Client: Which surface of the target does this nanobody cover?

Consultant: The target is an archaeal transcription factor zinc-finger domain-containing protein. The nanobody lies across a helical face rich in aromatic side chains, reaching the N-terminal segment and a nearby strand. Every structure and binding effect here is a computed estimate that experiments would have to confirm.

Client: Here are the sequences, numbered sequentially along each chain rather than by an antibody scheme.

Target: MTTKSLTPEEFEEFLRIGRHVVESEHKQMPRVCPHCGGKMIFKLQSLVKEPEPGDVLVYECDTCGEKVERFFAFPEEYARYFKRSQEEQH

Starting nanobody: DVQLQASGGGSVQAGGSLRLSCVASQNILRFFYMGWYRQVPGSQRERVALIHSEYVSYAGSVEGRFTISRDNAKNSIYLQMNNLKPEDSAVYYCRAEGAGDYWGQGTQVTVSS

This is the structural model for those sequences.
């Protein structure tokens, strides 16, 4: 796997942007179970690139086991870090 | 809850190598970044190496000598430390941030001249 090195300043900006994105995603997830009213617990976050860069979040009720799964596309400011250059492959 | 278990520290002579491991109790893809920090007594924790997705960043004092890597299947990150110097002696901590901020208990690295 090839990694890309960022300067400390570039990486800090990358993290700052990502933190705001992740915080916004979690704010949009339910904290109360829509099925039984129990507490929803964060279980999983998966970064996906198809069909577009984003996160899939999963929360699960600690009482009844109901799962809520949502996809959040990244805003362009953040998404550009995860896009492959299509021009370079043609 | 999330637990991070760091290991691989020890004593080596200057010029030697060590590999640190940090195993998470949950899928590390849930974090938006992970990394290594170090601390000597009387100082604040110093950022050493960070990784998020395919991006990495290193403190200038370790660049070219240390390599951070990630193995998603083992829920682990690693720090390969080559050409160790006495000034690298510290307690090394792994950190993960994402819906919370988590730290391991640390592993001691001692480099003798």

What do the binder mutations R30E and Y55L do?

Consultant: Computed binding goes down relative to the parent, meaning the best design so far. In CDR1, binder Arg30 rests against target Phe42 and shares a backbone hydrogen bond with Gln45; glutamate does neither. In CDR2, Leu55 keeps target Lys4 and Phe14 but lacks tyrosine's contacts with Leu6 and Tyr81.

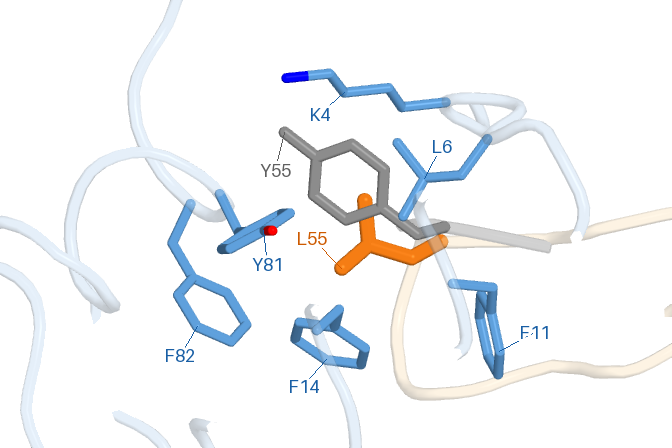
Y55L, with the old side chain gray, the new one orange, and target residues including Lys4, Phe14 and Tyr81 blue. Here and below, any dashes link polar atoms that lie close in one sampled model; the description keeps to bonds found in a majority of the models.

Client: What about R30I, Y33M and A99F?

Consultant: This variant outperforms the start in silico and becomes the parent. Binder Ile30 keeps target Phe42, though not the Gln45 bond, and Met33 stays on target Leu15. In CDR3, Phe99 meets target His26 and Phe42 as alanine does, while binder His52 gains target Phe11 and Leu15. Fuller nonpolar packing may explain the gain, but no single mutation can be credited.

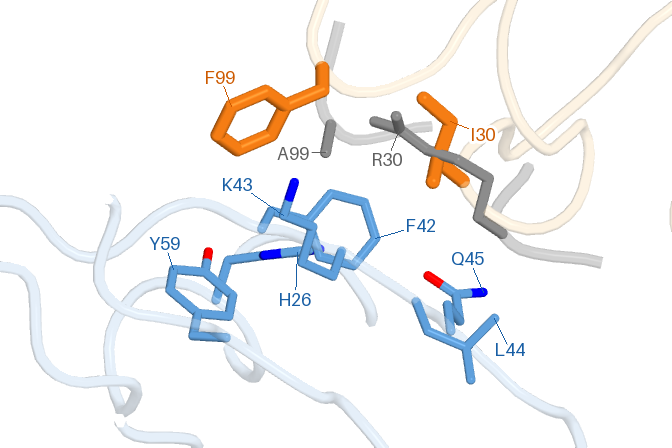
R30I and A99F with target His26, Phe42 and Gln45.

Client: How do Y55A and V56H fare?

Consultant: Computed binding drops sharply. Binder Val56 pairs its backbone with target Lys4 and Leu6, much as neighboring strands do. His56 loses those bonds, and Ala55 only grazes target Phe11 and Phe14. The nanobody shifts and its Glu54 loses a backbone bond to target Lys4, suggesting that this stretch anchors it.

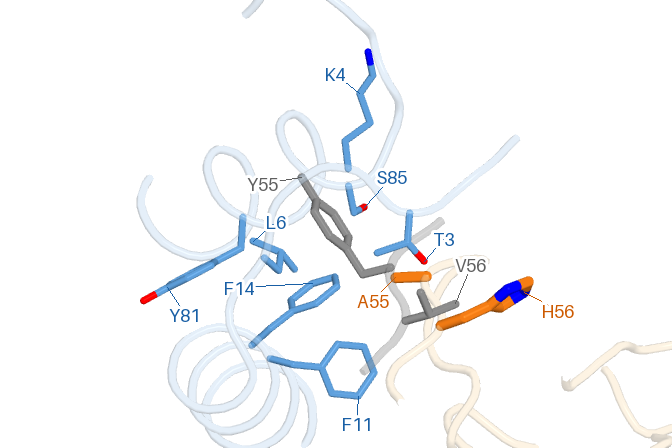
Y55A and V56H with target Thr3, Lys4, Leu6 and Phe14.

Client: And L29I with F32Y?

Consultant: Computed binding is essentially unchanged, and the parent stays. Binder Ile29 trades packing against target Leu44 for glancing contacts. Binder Tyr32 keeps Arg19 and Val22 on the target helix but loses Leu15 and Gly18. These conservative swaps seem tolerated despite the thinner contact.

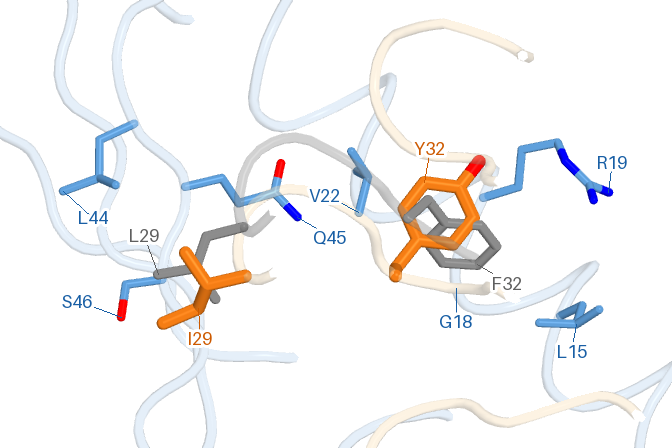
F32Y and L29I with target Leu15, Arg19, Val22 and Leu44.

Client: What happens with S53R, Y55L and S57I?

Consultant: The variant underperforms badly in silico. It has no reliable predicted placement, so its contacts cannot be read. In the parent, Ser57 hydrogen-bonds to the backbone of target Leu6 and Ser53 lies near target Leu47 and Phe82. Enlarging both serines while removing the Tyr55 ring may spoil the fit.

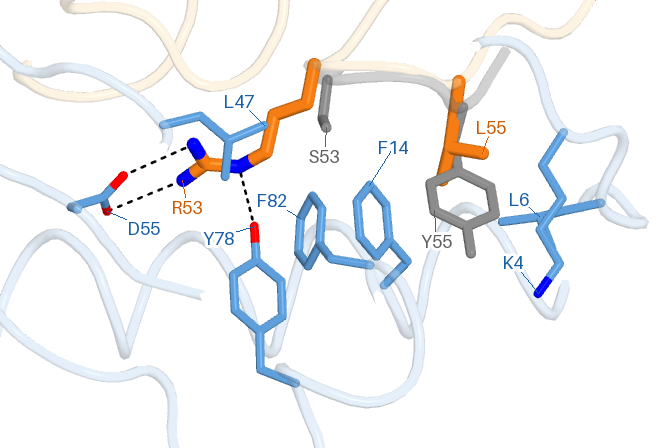
Y55L and S53R with target Phe14, Leu47 and Phe82.

Client: Suppose the mutations are H52F, Y55F and F99A?

Consultant: Computed binding falls. Binder Phe52 lacks histidine's hydrogen bond to target Tyr78 and its packing with Phe11 and Leu15. Binder Phe55 keeps its neighbors but has no hydroxyl for the backbone of target Tyr81, and Ala99 lets go of target His26 and Phe42. Any of these losses could contribute.

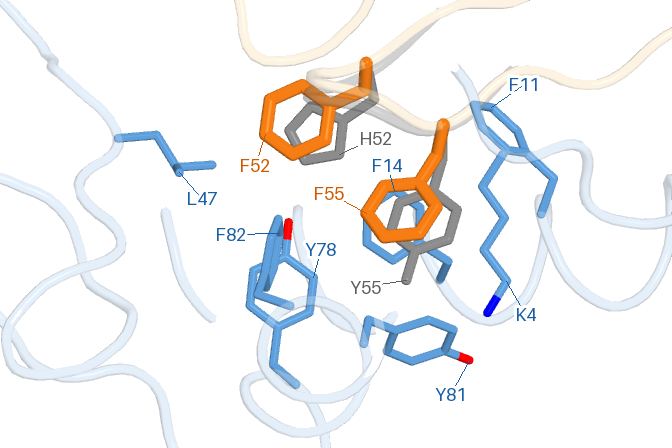
Y55F and H52F with target Phe14, Tyr78 and Tyr81.

Client: How about two arginines, H52R and S53R?

Consultant: Computed binding goes down steeply, and no dependable arrangement of the complex emerges. Binder His52 normally sits among target Phe11, Phe14 and Leu15, where a long, charged side chain is probably costly to bury.

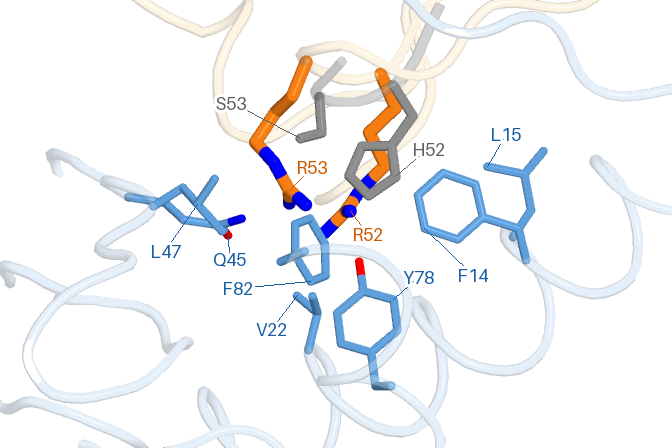
H52R and S53R laid onto the parent's pose, with target Phe14, Leu15, Tyr78 and Phe82.

Client: What do L29F, V56E and S57N give?

Consultant: They underperform the parent in silico. Binder positions 54, 56 and 57 lose their hydrogen bonds to the backbone of target Lys4 and Leu6, and binder Phe29 leaves target Leu44. Binder Arg95 also comes close to target Arg19, which may add repulsion.

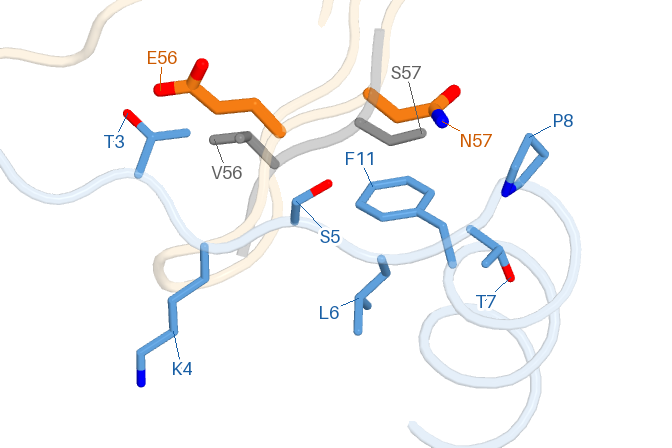
V56E and S57N with target Thr3, Lys4, Leu6 and Phe11.

Client: And L50Q together with Y55L?

Consultant: There is a large fall in computed binding. Binder Gln50 still meets target Phe11, but brings a polar amide to a nonpolar surface. Leu55 retains only target Lys4 and Phe14, and binder His52 loses target Phe11, Leu15 and the Tyr78 bond, so the disturbance appears to spread.

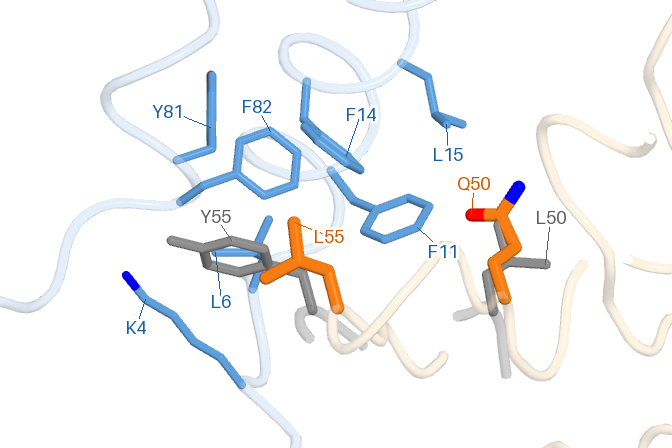
Y55L and L50Q with target Phe11, Phe14 and Leu15.

Client: What is the result of S53L and Y55V?

Consultant: Computed binding goes up, making this the new parent. Binder Leu53 settles against target Leu47 and Phe82, which serine only brushes. Val55 gives up target Tyr81 but holds Lys4, Leu6, Phe11 and Phe14. Binder Leu29 also gains a backbone bond to target Gln45. Filling the nonpolar space at 53 plausibly helps, though the two effects are not separated.

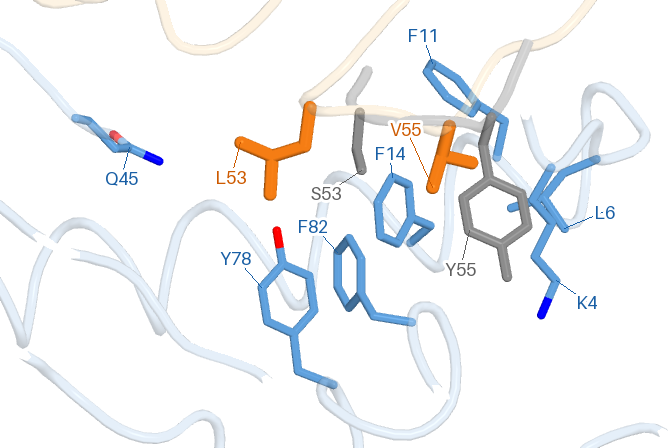
Y55V and S53L with target Leu6, Phe11, Phe14 and Phe82.

Client: How does a variant with M33I and Y58L compare?

Consultant: It underperforms by a wide margin in silico. The mutated sites do not explain why: binder residue 33 still meets target Leu15, and 58 remains peripheral. The cost may be indirect, since binder Leu29 loses its bond to target Gln45, and binder Phe32 loses target Leu15 and Gly18.

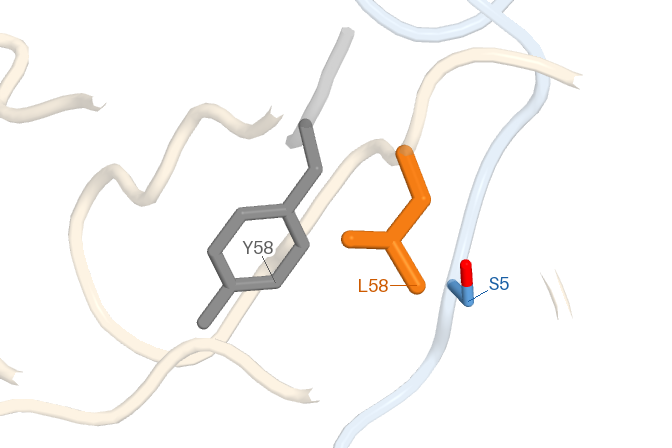
Y58L with target Ser5.

Client: What about I30M, S57M and F99N?

Consultant: Computed binding plunges. Binder Met30 and Asn99 find no stable partners, so target Phe42 loses both of their contacts. Met57 touches target Pro8 and Phe11 but forfeits serine's bond to Leu6. Binder Leu29 and Phe32 suffer the same losses as in the previous variant.

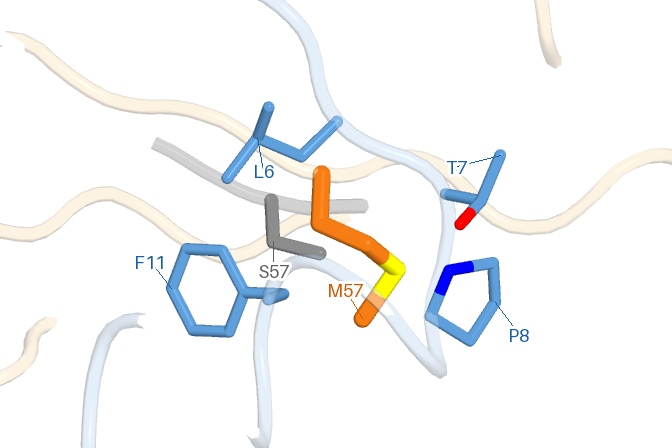
S57M with target Leu6, Pro8 and Phe11.

Client: And I30R with F99S?

Consultant: This pair underperforms in silico. Binder Arg30 lies against target Leu47 instead of Phe42, and Ser99 has no lasting contact. Binder Leu29 and Phe32 loosen again. Nonpolar cover around target Phe42 seems worth keeping.

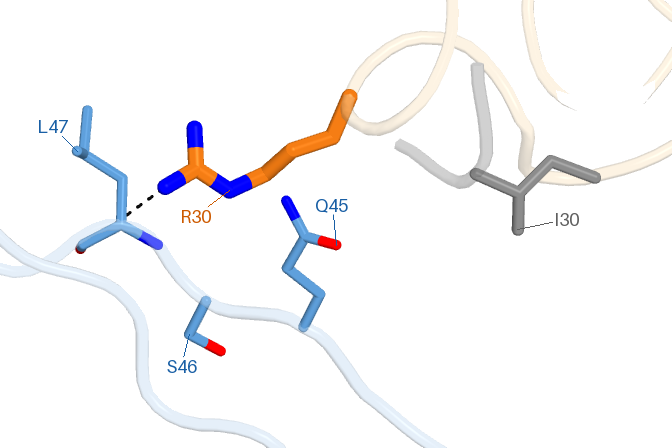
I30R, with the parent laid onto the new pose, and target Gln45, Ser46 and Leu47.

Client: What follows from N27W, V55I and V56A?

Consultant: Computed binding goes far down. The nanobody shifts, Ala56 loses the backbone pairing with target Lys4 and Leu6, and Ile55 leaves valine's partners for target Ser85. Binder Trp27 makes no persistent contact where asparagine makes only faint ones. Valine favors extended backbones more than alanine does, which might matter at 56.

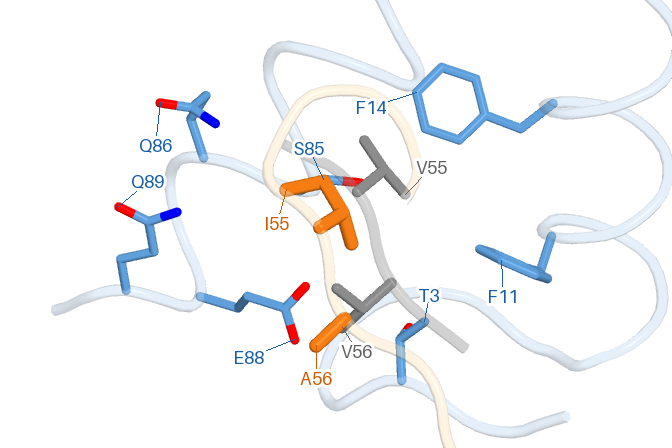
V55I and V56A with target Thr3, Phe11, Phe14 and Ser85.

Client: How do L53H and V55K do?

Consultant: Computed binding declines. Binder His53 keeps leucine's partners and adds a hydrogen bond to target Gln45, while Lys55 bonds to the backbone of target Tyr81. However, Lys55 loses target Lys4 and Phe11, and binder Leu29 and Glu54 lose their backbone bonds. The new bonds apparently do not compensate.

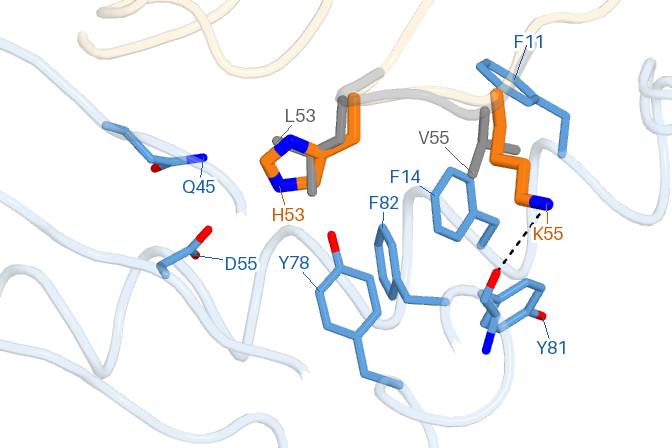
V55K and L53H with target Phe14, Gln45, Tyr81 and Phe82.

Client: What about L53K, V56E and F99Y?

Consultant: The variant is about level in silico, so the parent is kept. Binder Lys53 leaves target Leu47 but forms a salt bridge with target Asp55, bonds to Gln45 and lies against Phe74 and Phe82. Binder Glu56 keeps the backbone pairing this time, and Tyr99 adds a hydrogen bond to target His26. Losses elsewhere, including those of binder Glu54 and Val55 with target Lys4, may offset these gains.

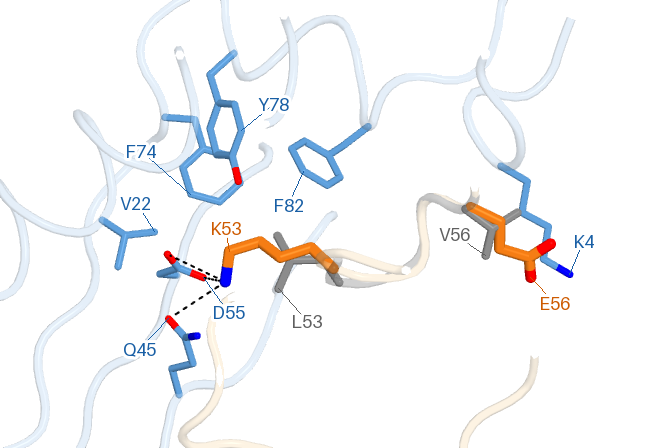
L53K and V56E with target Lys4, Gln45, Asp55 and Phe82.

Client: And L29W, F32R and V55A?

Consultant: Computed binding is down heavily. Binder Trp29 loses target Leu44 and the Gln45 bond. Arg32 keeps only target Val22 of phenylalanine's four partners, and Ala55 no longer reaches target Lys4 or Phe11. Thinner packing in both CDR1 and CDR2 is a likely cause.

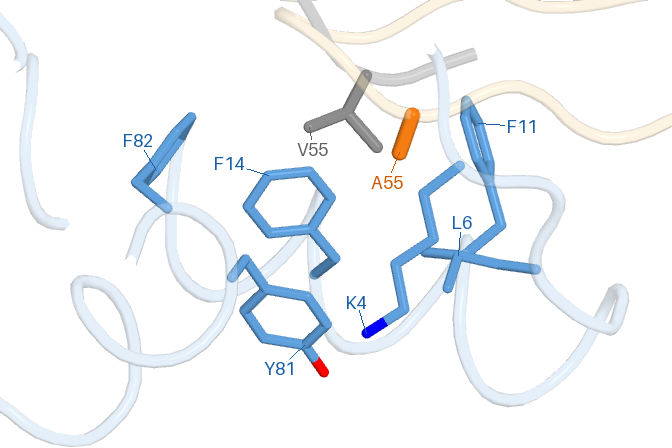
V55A with target Lys4, Leu6, Phe11 and Phe14.

Client: What do two tryptophans, L29W and V55W, do?

Consultant: They underperform severely in silico. Binder Trp55 keeps valine's partners and adds target Tyr81, but Trp29 comes away from target Leu44 and Gln45, and binder His52 loses its bond to target Tyr78. The large rings may disturb their neighbors.

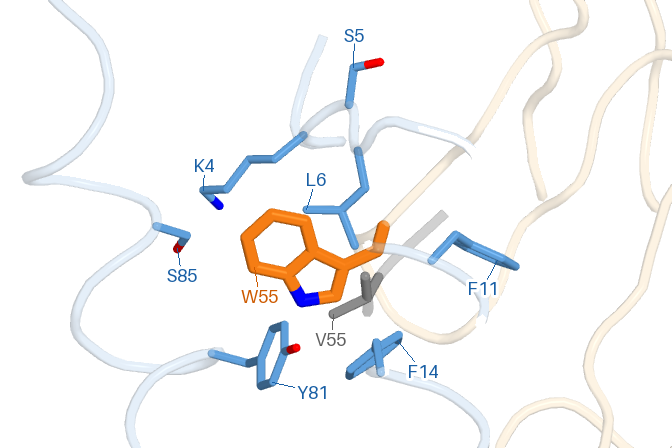
V55W with target Leu6, Phe11, Phe14 and Tyr81.

Client: Which design comes out best overall?

Consultant: The one carrying R30I, Y33M, S53L, Y55V and A99F. It far outperforms the start in silico, and its interface is predicted with confidence.

Final nanobody: DVQLQASGGGSVQAGGSLRLSCVASQNILIFFMMGWYRQVPGSQRERVALIHLEVVSYAGSVEGRFTISRDNAKNSIYLQMNNLKPEDSAVYYCRAEGFGDYWGQGTQVTVSS

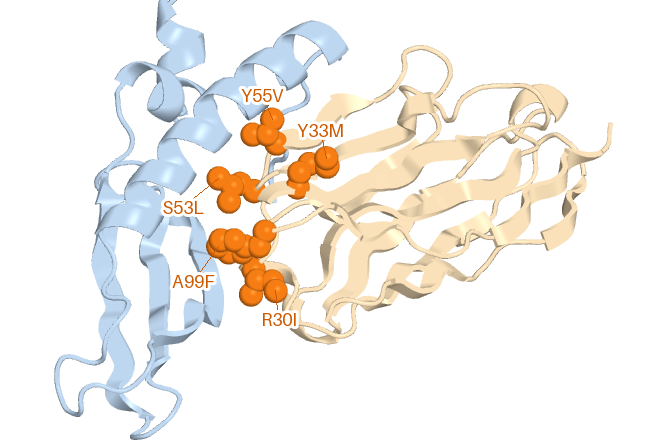
The whole final complex, with the target pale blue, the binder pale orange and side chains that differ from the start as orange spheres.

Client: So what does this target want from a binder?

Consultant: The predictions favor a CDR2 that hydrogen-bonds to the backbone of target Lys4 and Leu6 through binder Glu54, Val56 and a small Ser57. Beside it, binder Leu50, His52 and Val55 cover the patch around target Phe11 and Phe14, with histidine also bonding to Tyr78. Valine or tyrosine serves at binder position 55. Leucine suits 53, where a lysine reaching target Asp55 also appears tolerated.

Elsewhere they favor nonpolar side chains: binder Leu29 on target Leu44, binder Phe32 and Met33 around target Leu15, and binder Ile30 plus an aromatic residue at 99 on target Phe42. Binder Glu97 pairs with target Arg19, though no variant tests it.

They disfavor variants with tryptophan at binder position 29, arginine at 32 or 52, bulky residues at 57 or small polar ones at 99, and those that break the CDR2 backbone pairing. Since every variant combines mutations, each preference remains an inference.